The target is 3-oxoacyl-[acyl-carrier protein] reductase from Alphaproteobacteria, an enzyme of fatty acid synthesis. Its binding site combines glycine-rich loops, a patch of aromatic and aliphatic side chains, and several charged residues.

Target sequence: MRVAIVTGAAAGIGAATAARLLADGFHVCTVDRAEADAPAHENRLDLVEDLVDPAAPARIVGAVLERFGRVDVLVNNAGVGGARAVHETDDAGWSRIIETNLTTAFRMSREVLPDMLARGAGCIIHVASIFGLVGWRNNAAYAASKAGIDGLTRQMTADYAPRGIRVNAVAPGLILTTMTERLLTDAVYRELILQGTPVGRAGDVRDVANVIAFLASDDAAFVCGQTIAVDGGWTAARVRNSE

The binder is a nanobody, which starts as: QVQLQESGGGLVQAGGSLRLSCAASERTLGEYNVGWFRQGPGKEREFAAAITNMLGLKYYADSVKGRFTISRDNDKNTVYLQMNSLKPDDTAVYYCAADAREFSDRVGKPKAWDYWGQGTQVTVSS

Predicted starting complex, target first:
Amino acid sequence: MRVAIVTGAAAGIGAATAARLLADGFHVCTVDRAEADAPAHENRLDLVEDLVDPAAPARIVGAVLERFGRVDVLVNNAGVGGARAVHETDDAGWSRIIETNLTTAFRMSREVLPDMLARGAGCIIHVASIFGLVGWRNNAAYAASKAGIDGLTRQMTADYAPRGIRVNAVAPGLILTTMTERLLTDAVYRELILQGTPVGRAGDVRDVANVIAFLASDDAAFVCGQTIAVDGGWTAARVRNSE
Amino acid sequence: QVQLQESGGGLVQAGGSLRLSCAASERTLGEYNVGWFRQGPGKEREFAAAITNMLGLKYYADSVKGRFTISRDNDKNTVYLQMNSLKPDDTAVYYCAADAREFSDRVGKPKAWDYWGQGTQVTVSS
Repeated sequence: MRVAIVTGAAAGIGAATAARLLADGFHVCTVDRAEADAPAHENRLDLVEDLVDPAAPARIVGAVLERFGRVDVLVNNAGVGGARAVHETDDAGWSRIIETNLTTAFRMSREVLPDMLARGAGCIIHVASIFGLVGWRNNAAYAASKAGIDGLTRQMTADYAPRGIRVNAVAPGLILTTMTERLLTDAVYRELILQGTPVGRAGDVRDVANVIAFLASDDAAFVCGQTIAVDGGWTAARVRNSE
Repeated sequence: QVQLQESGGGLVQAGGSLRLSCAASERTLGEYNVGWFRQGPGKEREFAAAITNMLGLKYYADSVKGRFTISRDNDKNTVYLQMNSLKPDDTAVYYCAADAREFSDRVGKPKAWDYWGQGTQVTVSS
């Protein structure tokens, strides 16, 4: 039975990914600062941890190895946002975002790698962002952190693909549920969807979870070092919907 | 860690307006999703409005759409809830909440929010 760790898994893409991997037959450990909001399941281990604590990765991986004996997949999904231009970003704000979005992914990867290397097999998937691929206003530290994930993905591929470990990233676009979309009343949503997203709709968390599941599967055996945009075409093309 | 302080509550007659404020003492609220929740007598805490930390997207519960407006003033490190056309049913303790997550498909759920203020009472008389 394959074993996955999903960070940032109490909600959003992380929760959808955990649910999908559980349905695919994985034993799944979730990690979040918040308690999981999902039914108990015998193949599921939910941990409450703050990933910015440098000791948290050892506790998490230790618990997974004790409970499930191995780590086959790591999904680095935990992250925070921040809406500041460079000149408006103080050092504390910069450091918080870099640490949460980039340093935690590094630390968790460092912690799972000894088990993966000993077995000669593993899969690490980072959750990046389209804003690490294409510039957008007022997100300087966030964009830097997510672009750093892309560089880390490629560097880790050089070190670990020869040793049987695949490392990839997904870059989500605008992702909403039907429930949250209904609550939204902002013109920025219309700009992002109607004028910016070729398929003409926001994505759902399952759209991203499905690609993560593909990358974790044997069907992705020759996919290494890639950042795959899951964005309805947002980064790839300009179209004029609604006309 | 962020500490939130609500202000601006009080007694108002039906049809009136109030503006609630949410301020933080040690960190800029512009780095957080900020939400307003309310709890009426004998009811569970419910979502009213939110503004996100990345794109500034604004969310409103159906019960307040068109009457309430959420806004952010980065210079004053404050998020406001402008409440117009108030009804007796709007009587509640209003809570400010904050969360740093870059995405939240559960913006309307209290469990999605890490930090909470102590609340401010709004009473709407008929």

All structures and outcomes here are computed predictions rather than laboratory measurements. Numbering is sequential along each chain and follows no antibody scheme. Mutations are always in the binder, whose three binding loops are CDR1, CDR2 and CDR3.

## Design 1

What happens when Leu55 goes to Val and Lys58 to Trp in CDR2?

The design is expected to be a weaker binder than the start. Leu55 rests against target Phe131 and Trp136, whereas the shorter valine only grazes Trp136. Trp58 gains contact with target Val188, apparently too little to compensate.

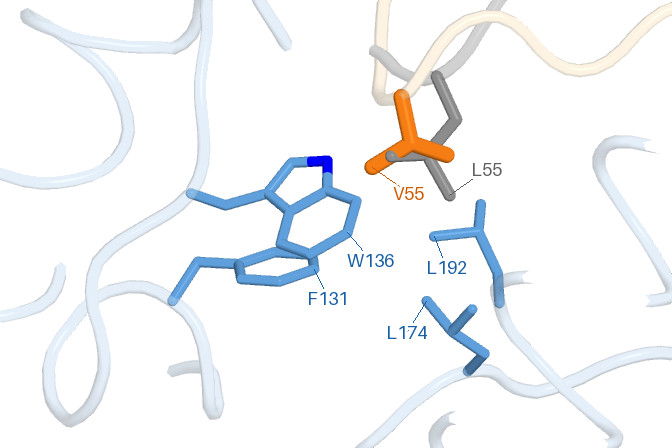
Leu55 to Val, with the old side chain gray, the new one orange, and target Phe131, Trp136, Leu174 and Leu192 blue. Throughout, dashed lines are the polar contacts of just the one model drawn; only those that persist from model to model count as bonds in the text.

## Design 2

What about Met54 to Ile, Leu55 to Phe and Tyr59 to Ile, all in CDR2?

A stronger binder is expected, and all three mutations carry forward. Phe55 meets target Phe131, Leu174 and Leu192, a hydrophobic patch that plausibly suits a larger ring. Ile54 keeps methionine's contacts with target Gly81, Phe131 and Tyr142, while Ile59 stays against target Leu183. The binder also shifts position, so no single mutation can take the credit.

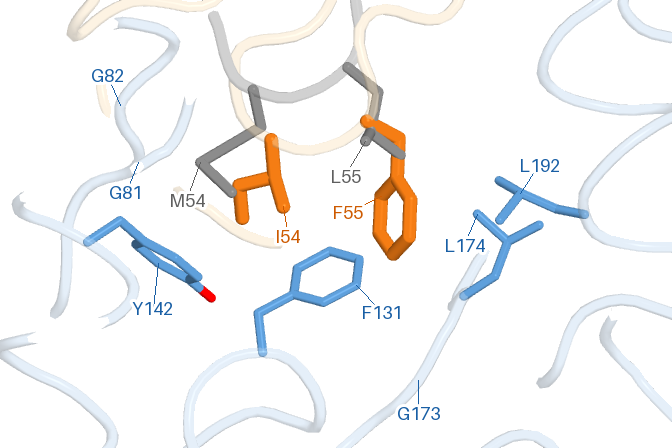
Met54 to Ile and Leu55 to Phe, near target Gly81, Phe131, Tyr142, Leu174 and Leu192.

## Design 3

How do Glu31 to Gln in CDR1 and Arg106 to Met in CDR3 fare?

They are expected to give a weaker binder than the best design so far. Each removes a salt bridge, Glu31's with target Arg96 and Arg106's with target Asp37. The neutral replacements still touch the target, but probably cannot make up for the lost charge pairing.

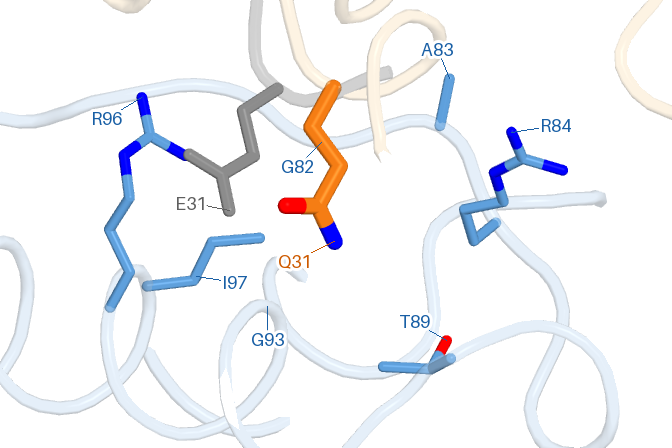
Glu31 to Gln, beside target Gly82, Gly93, Arg96 and Ile97.

## Design 4

What follows from Asn53 to Ile in CDR2 and Glu102 to Leu in CDR3?

This design is expected to be a much weaker binder. Leu102 still lies against target Gly79 and Tyr142, but lacks glutamate's hydrogen bond to Tyr142 and salt bridge with target Lys146. Position 53 loses its backbone hydrogen bond to target Gly82. Hydrocarbon seems a poor substitute where the target offers polar partners.

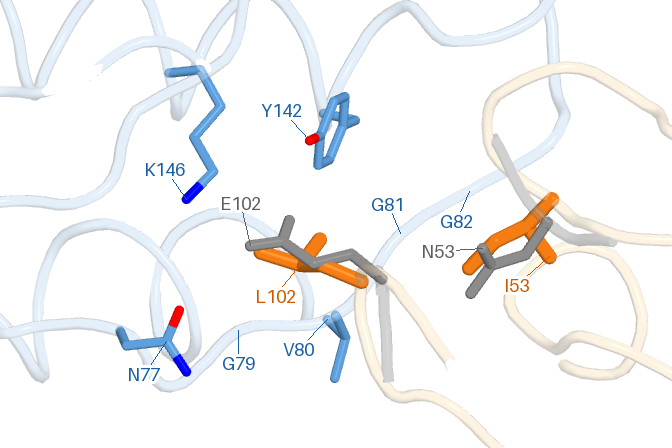
Glu102 to Leu and Asn53 to Ile, with target Gly79, Gly82, Tyr142 and Lys146.

## Design 5

What if CDR3 takes Phe103 to Glu and Lys109 to Arg?

The result is expected to be a stronger binder and becomes the best design so far. Phe103 touches target Ile13, Pro172 and Ile175; glutamate instead sits against target Gly12 and hydrogen-bonds to the Ile13 backbone. Backbone NH groups in a glycine-rich loop may suit a carboxylate. Arg109 brushes target Ala11, where lysine has no lasting contact.

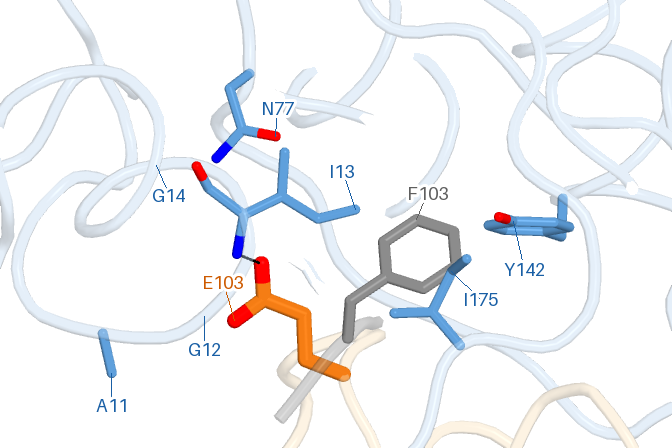
Phe103 to Glu, near target Gly12, Ile13 and Ile175.

## Design 6

What do Gly30 to Tyr in CDR1 and Leu57 to Phe in CDR2 do?

They are expected to make a much weaker binder. Both rings add contacts, Tyr30 with target Ala83 and Arg84, and Phe57 with target Leu174, Leu176 and Leu192. However, binder Asn53 and Lys65 lose hydrogen bonds to target Gly82 and Leu183, respectively, suggesting that the bulk disturbs the wider fit.

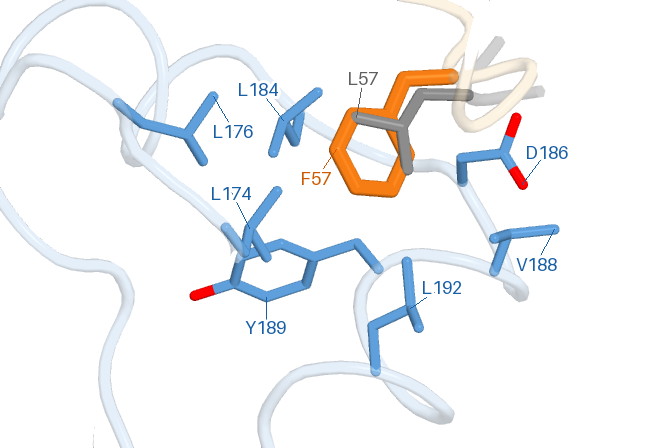
Leu57 to Phe, among target Leu174, Leu176, Val188, Tyr189 and Leu192.

## Design 7

And Gly30 to Lys, paired with Arg101 to Ser in CDR3?

A much weaker binder is expected. Lys30 gains a salt bridge with target Glu88 but gives up glycine's backbone hydrogen bond to target Ala83. Ser101 cannot keep arginine's salt bridge with target Asp32, and binder Asn53 again loses its backbone bond. These losses probably outweigh the new charge pair.

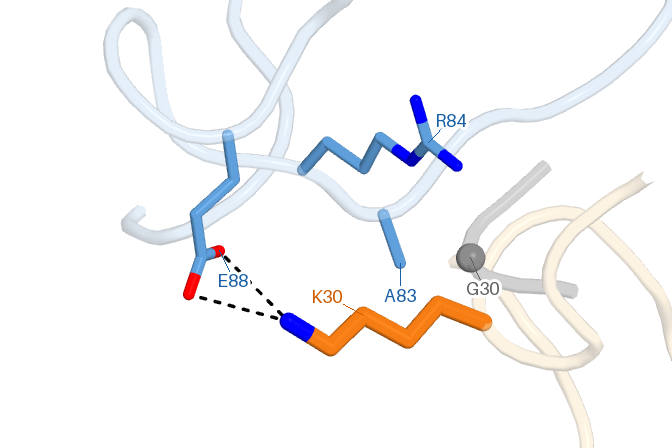
Gly30 to Lys, beside target Ala83, Arg84 and Glu88.

## Design 8

How does Gly30 to Arg fare with Ser104 to Gly in CDR3?

This pair is expected to yield a weaker binder. Arg30 forms a salt bridge with target Glu88 and hydrogen-bonds to target Ala83, but the backbone pairing with target Gly82 and Ala83 disappears, a likely cost. Position 104 hardly reaches the target in either form.

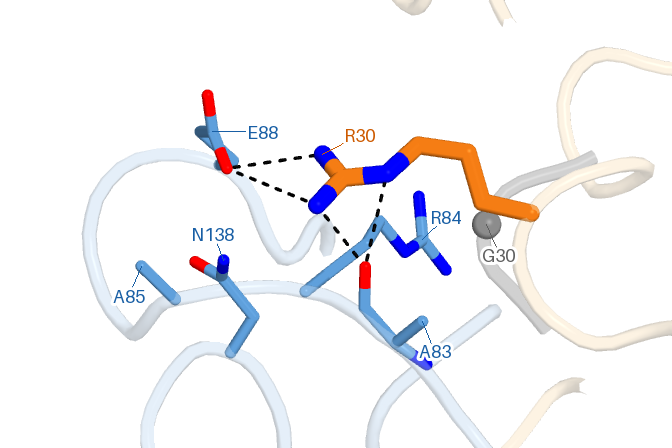
Gly30 to Arg, near target Ala83, Arg84 and Glu88.

## Design 9

What comes of Gly30 to Ser with Phe55 to Leu?

The design is expected to be a weaker binder. Ser30 keeps the backbone bond to target Ala83 and adds a hydrogen bond to target Arg84, yet binder Asn74 loses its bonds to target Ala83 and Glu88. Leu55 trades target Leu174 and Leu192 for Trp136, perhaps filling that patch less well.

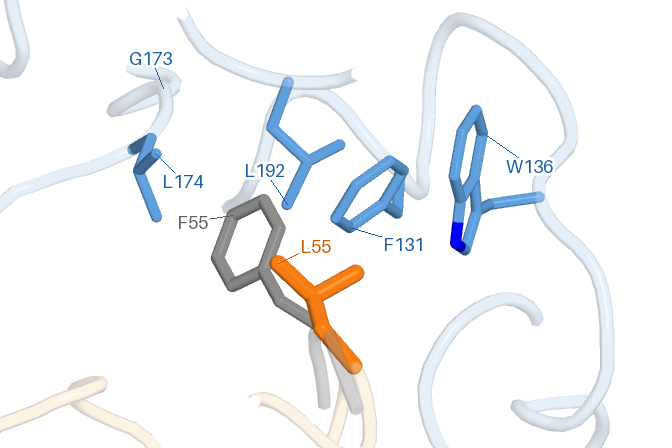
Phe55 to Leu, among target Phe131, Trp136, Leu174 and Leu192.

## Design 10

What if Gly30 to Tyr joins Glu103 to Phe and Val107 to Pro in CDR3?

Together they are expected to make a weaker binder. The binder shifts, losing its backbone pairing with target Gly82 and Ala83. Phe103 touches target Ile13 but cannot supply glutamate's hydrogen bond. Neither valine nor proline at 107 makes lasting contact here.

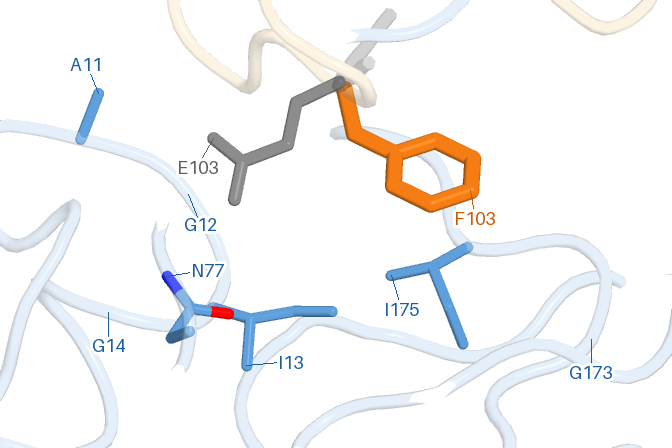
Glu103 to Phe, beside target Gly12, Ile13 and Ile175.

## Design 11

Where do Lys58 to Thr and Glu103 to Leu lead?

A weaker binder is expected. Thr58 retains the backbone bond to target Asp186 and adds another through its hydroxyl. Leu103, however, lets go of target Gly12 and Ile13, and neighbouring binder Glu102 loses contact with target Gly79 and Val80, so CDR3 may be less well seated.

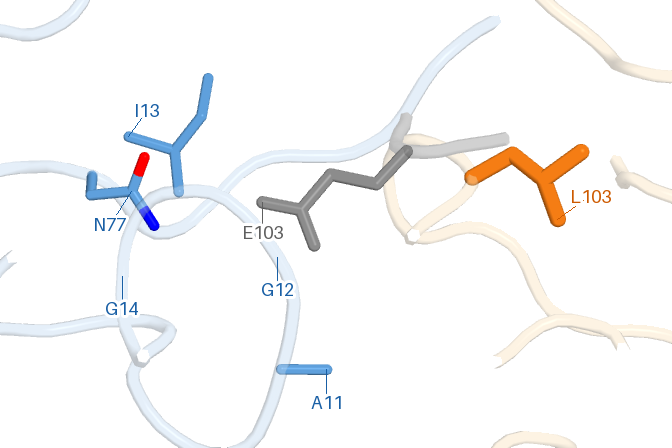
Glu103 to Leu, near target Ala11, Gly12 and Ile13.

## Design 12

What is the effect of Glu31 to Asn with Asp105 to Ile in CDR3?

This design is expected to be a weaker binder. Asn31 touches target Gly82 and avoids the like charge of target Asp90, but forfeits the salt bridge with target Arg96, as glutamine does. Position 105 exchanges contact with target Thr177 for a backbone hydrogen bond to target Thr180. Either mutation could be responsible.

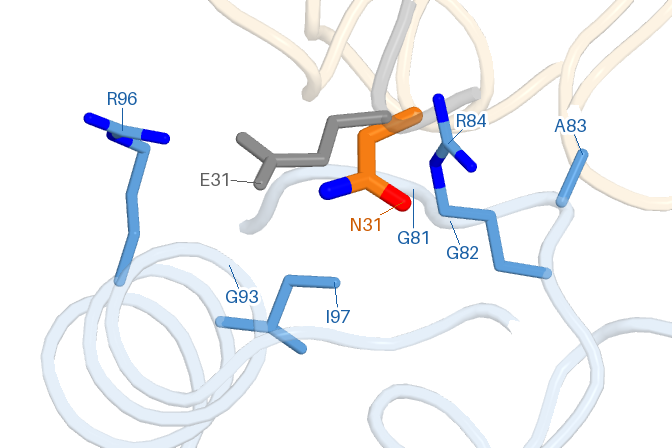
Glu31 to Asn, with target Gly82, Arg84 and Arg96.

## Design 13

How about Gly30 to Ser, Glu102 to Asp and Glu103 to Leu?

The combination is expected to be a much weaker binder. Asp102 keeps the charge but loses target Tyr142 and Lys146, presumably because it is one carbon shorter. Leu103 again loses hold of target Gly12 and Ile13. Ser30 adds a hydrogen bond to target Arg84, while binder Asn53 and Asn74 lose bonds to the same loop.

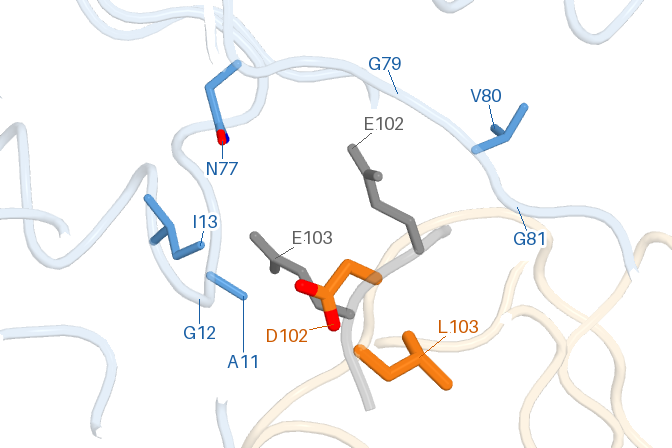
Glu102 to Asp and Glu103 to Leu, near target Gly12, Ile13, Gly79 and Val80.

## Design 14

What happens with Arg27 to Asn in CDR1 and Val107 to Pro?

A stronger binder is expected, and both mutations are kept. Arg27 sits against target Arg96, positive beside positive. Asparagine removes that likely repulsion and hydrogen-bonds to target Arg84, Asp90 and, through its backbone, Arg96. Pro107 now rests on target Thr180, where valine makes no lasting contact. Binder Glu103 loses target Gly12 and Ile13, so those contacts appear dispensable here.

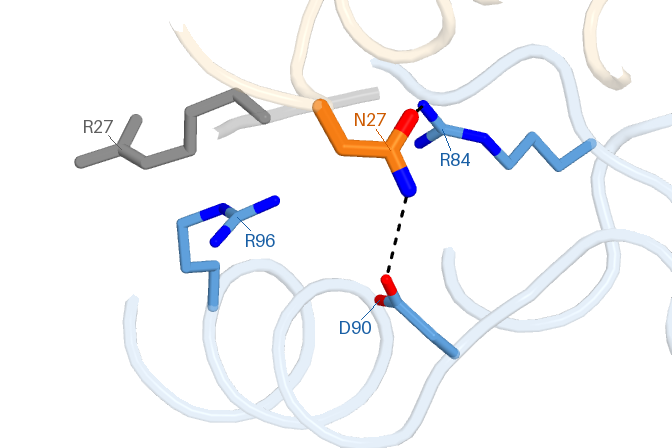
Arg27 to Asn, beside target Arg84, Asp90 and Arg96.

## Design 15

What about Leu29 to Ile in CDR1, with Ala100 to Ile and Pro107 to Asn in CDR3?

They are expected to give a weaker binder than the best design so far. Position 29 still only skims target Arg84, and Ile100 keeps alanine's contacts with target Val80 and Gly81, so these contacts explain little. Asn107 loses target Thr180, and binder Asn27 loses its bonds to target Arg84 and Asp90, both plausible costs.

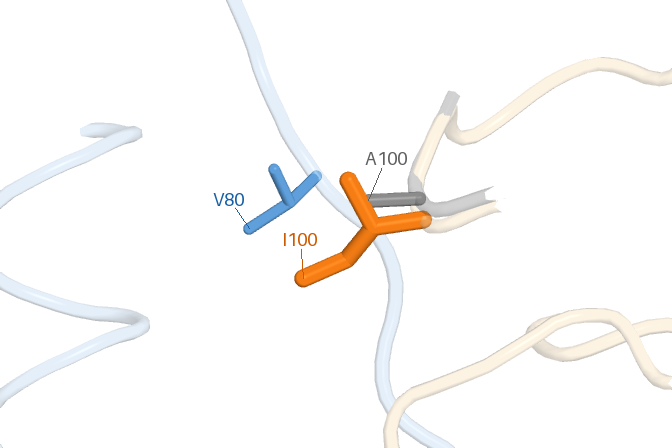
Ala100 to Ile, beside target Val80.

## Design 16

How do Gly30 to Asp and Phe55 to Lys fare?

The design is expected to be a much weaker binder. Lys55 keeps target Phe131 and Leu174 but loses Trp136, Gly173 and Trp234, and its charge is probably costly in this hydrophobic patch. Asp30 gains a salt bridge with target Arg84, while binder Ala100 loses its backbone bond to target Gly81.

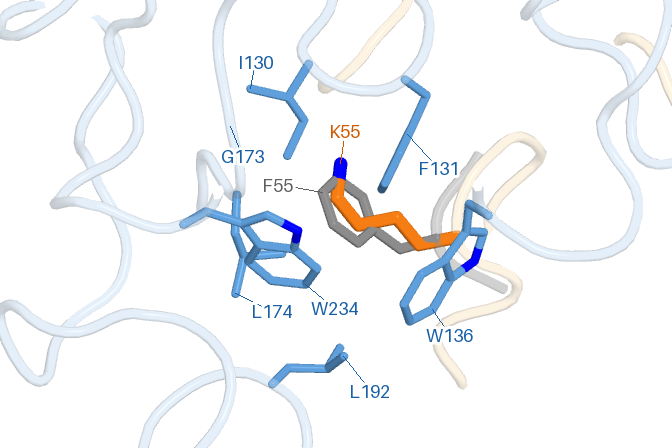
Phe55 to Lys, among target Phe131, Trp136, Leu174 and Trp234.

## The overall best

Which design leads?

Design 14 is expected to be a much stronger binder than the start, and its modelled interface is confident. It carries Arg27 to Asn, Met54 to Ile, Leu55 to Phe, Tyr59 to Ile, Phe103 to Glu, Val107 to Pro and Lys109 to Arg.

Its sequence is: QVQLQESGGGLVQAGGSLRLSCAASENTLGEYNVGWFRQGPGKEREFAAAITNIFGLKIYADSVKGRFTISRDNDKNTVYLQMNSLKPDDTAVYYCAADAREESDRPGRPKAWDYWGQGTQVTVSS

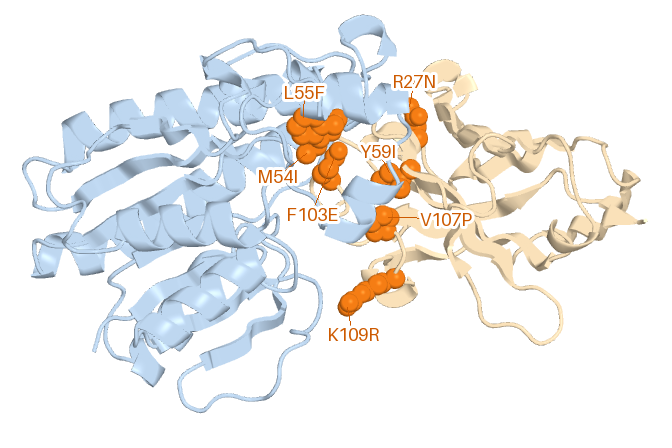
The whole final complex, with the target pale blue, the binder pale orange and side chains that differ from the start as orange spheres.

## Lessons from the interface

What does this target want from a binder?

Since the mutations come in groups, individual preferences are inferences. The predictions favor a hydrophobic CDR2: Ile54 against target Phe131 and Tyr142, aromatic Phe55 among target Phe131, Trp136 and Leu174, and aliphatic Leu57 and Ile59 against nearby target leucines.

They also favor matched polar groups: Glu102, long enough to reach target Tyr142 and Lys146, Glu31 opposite target Arg84 and Arg96, and neutral Asn27 beside those arginines. Glu103 and Pro107 belong to the favored combination, though their contacts depend on context.

Finally, they favor preserving the backbone bonds from binder Ala100, Asn53 and Gly30 to target Gly81, Gly82 and Ala83. They argue against a small or positive side chain at binder position 55, shortening or neutralizing Glu102, removing Glu31's charge, and replacing Gly30, even when the replacement adds contacts.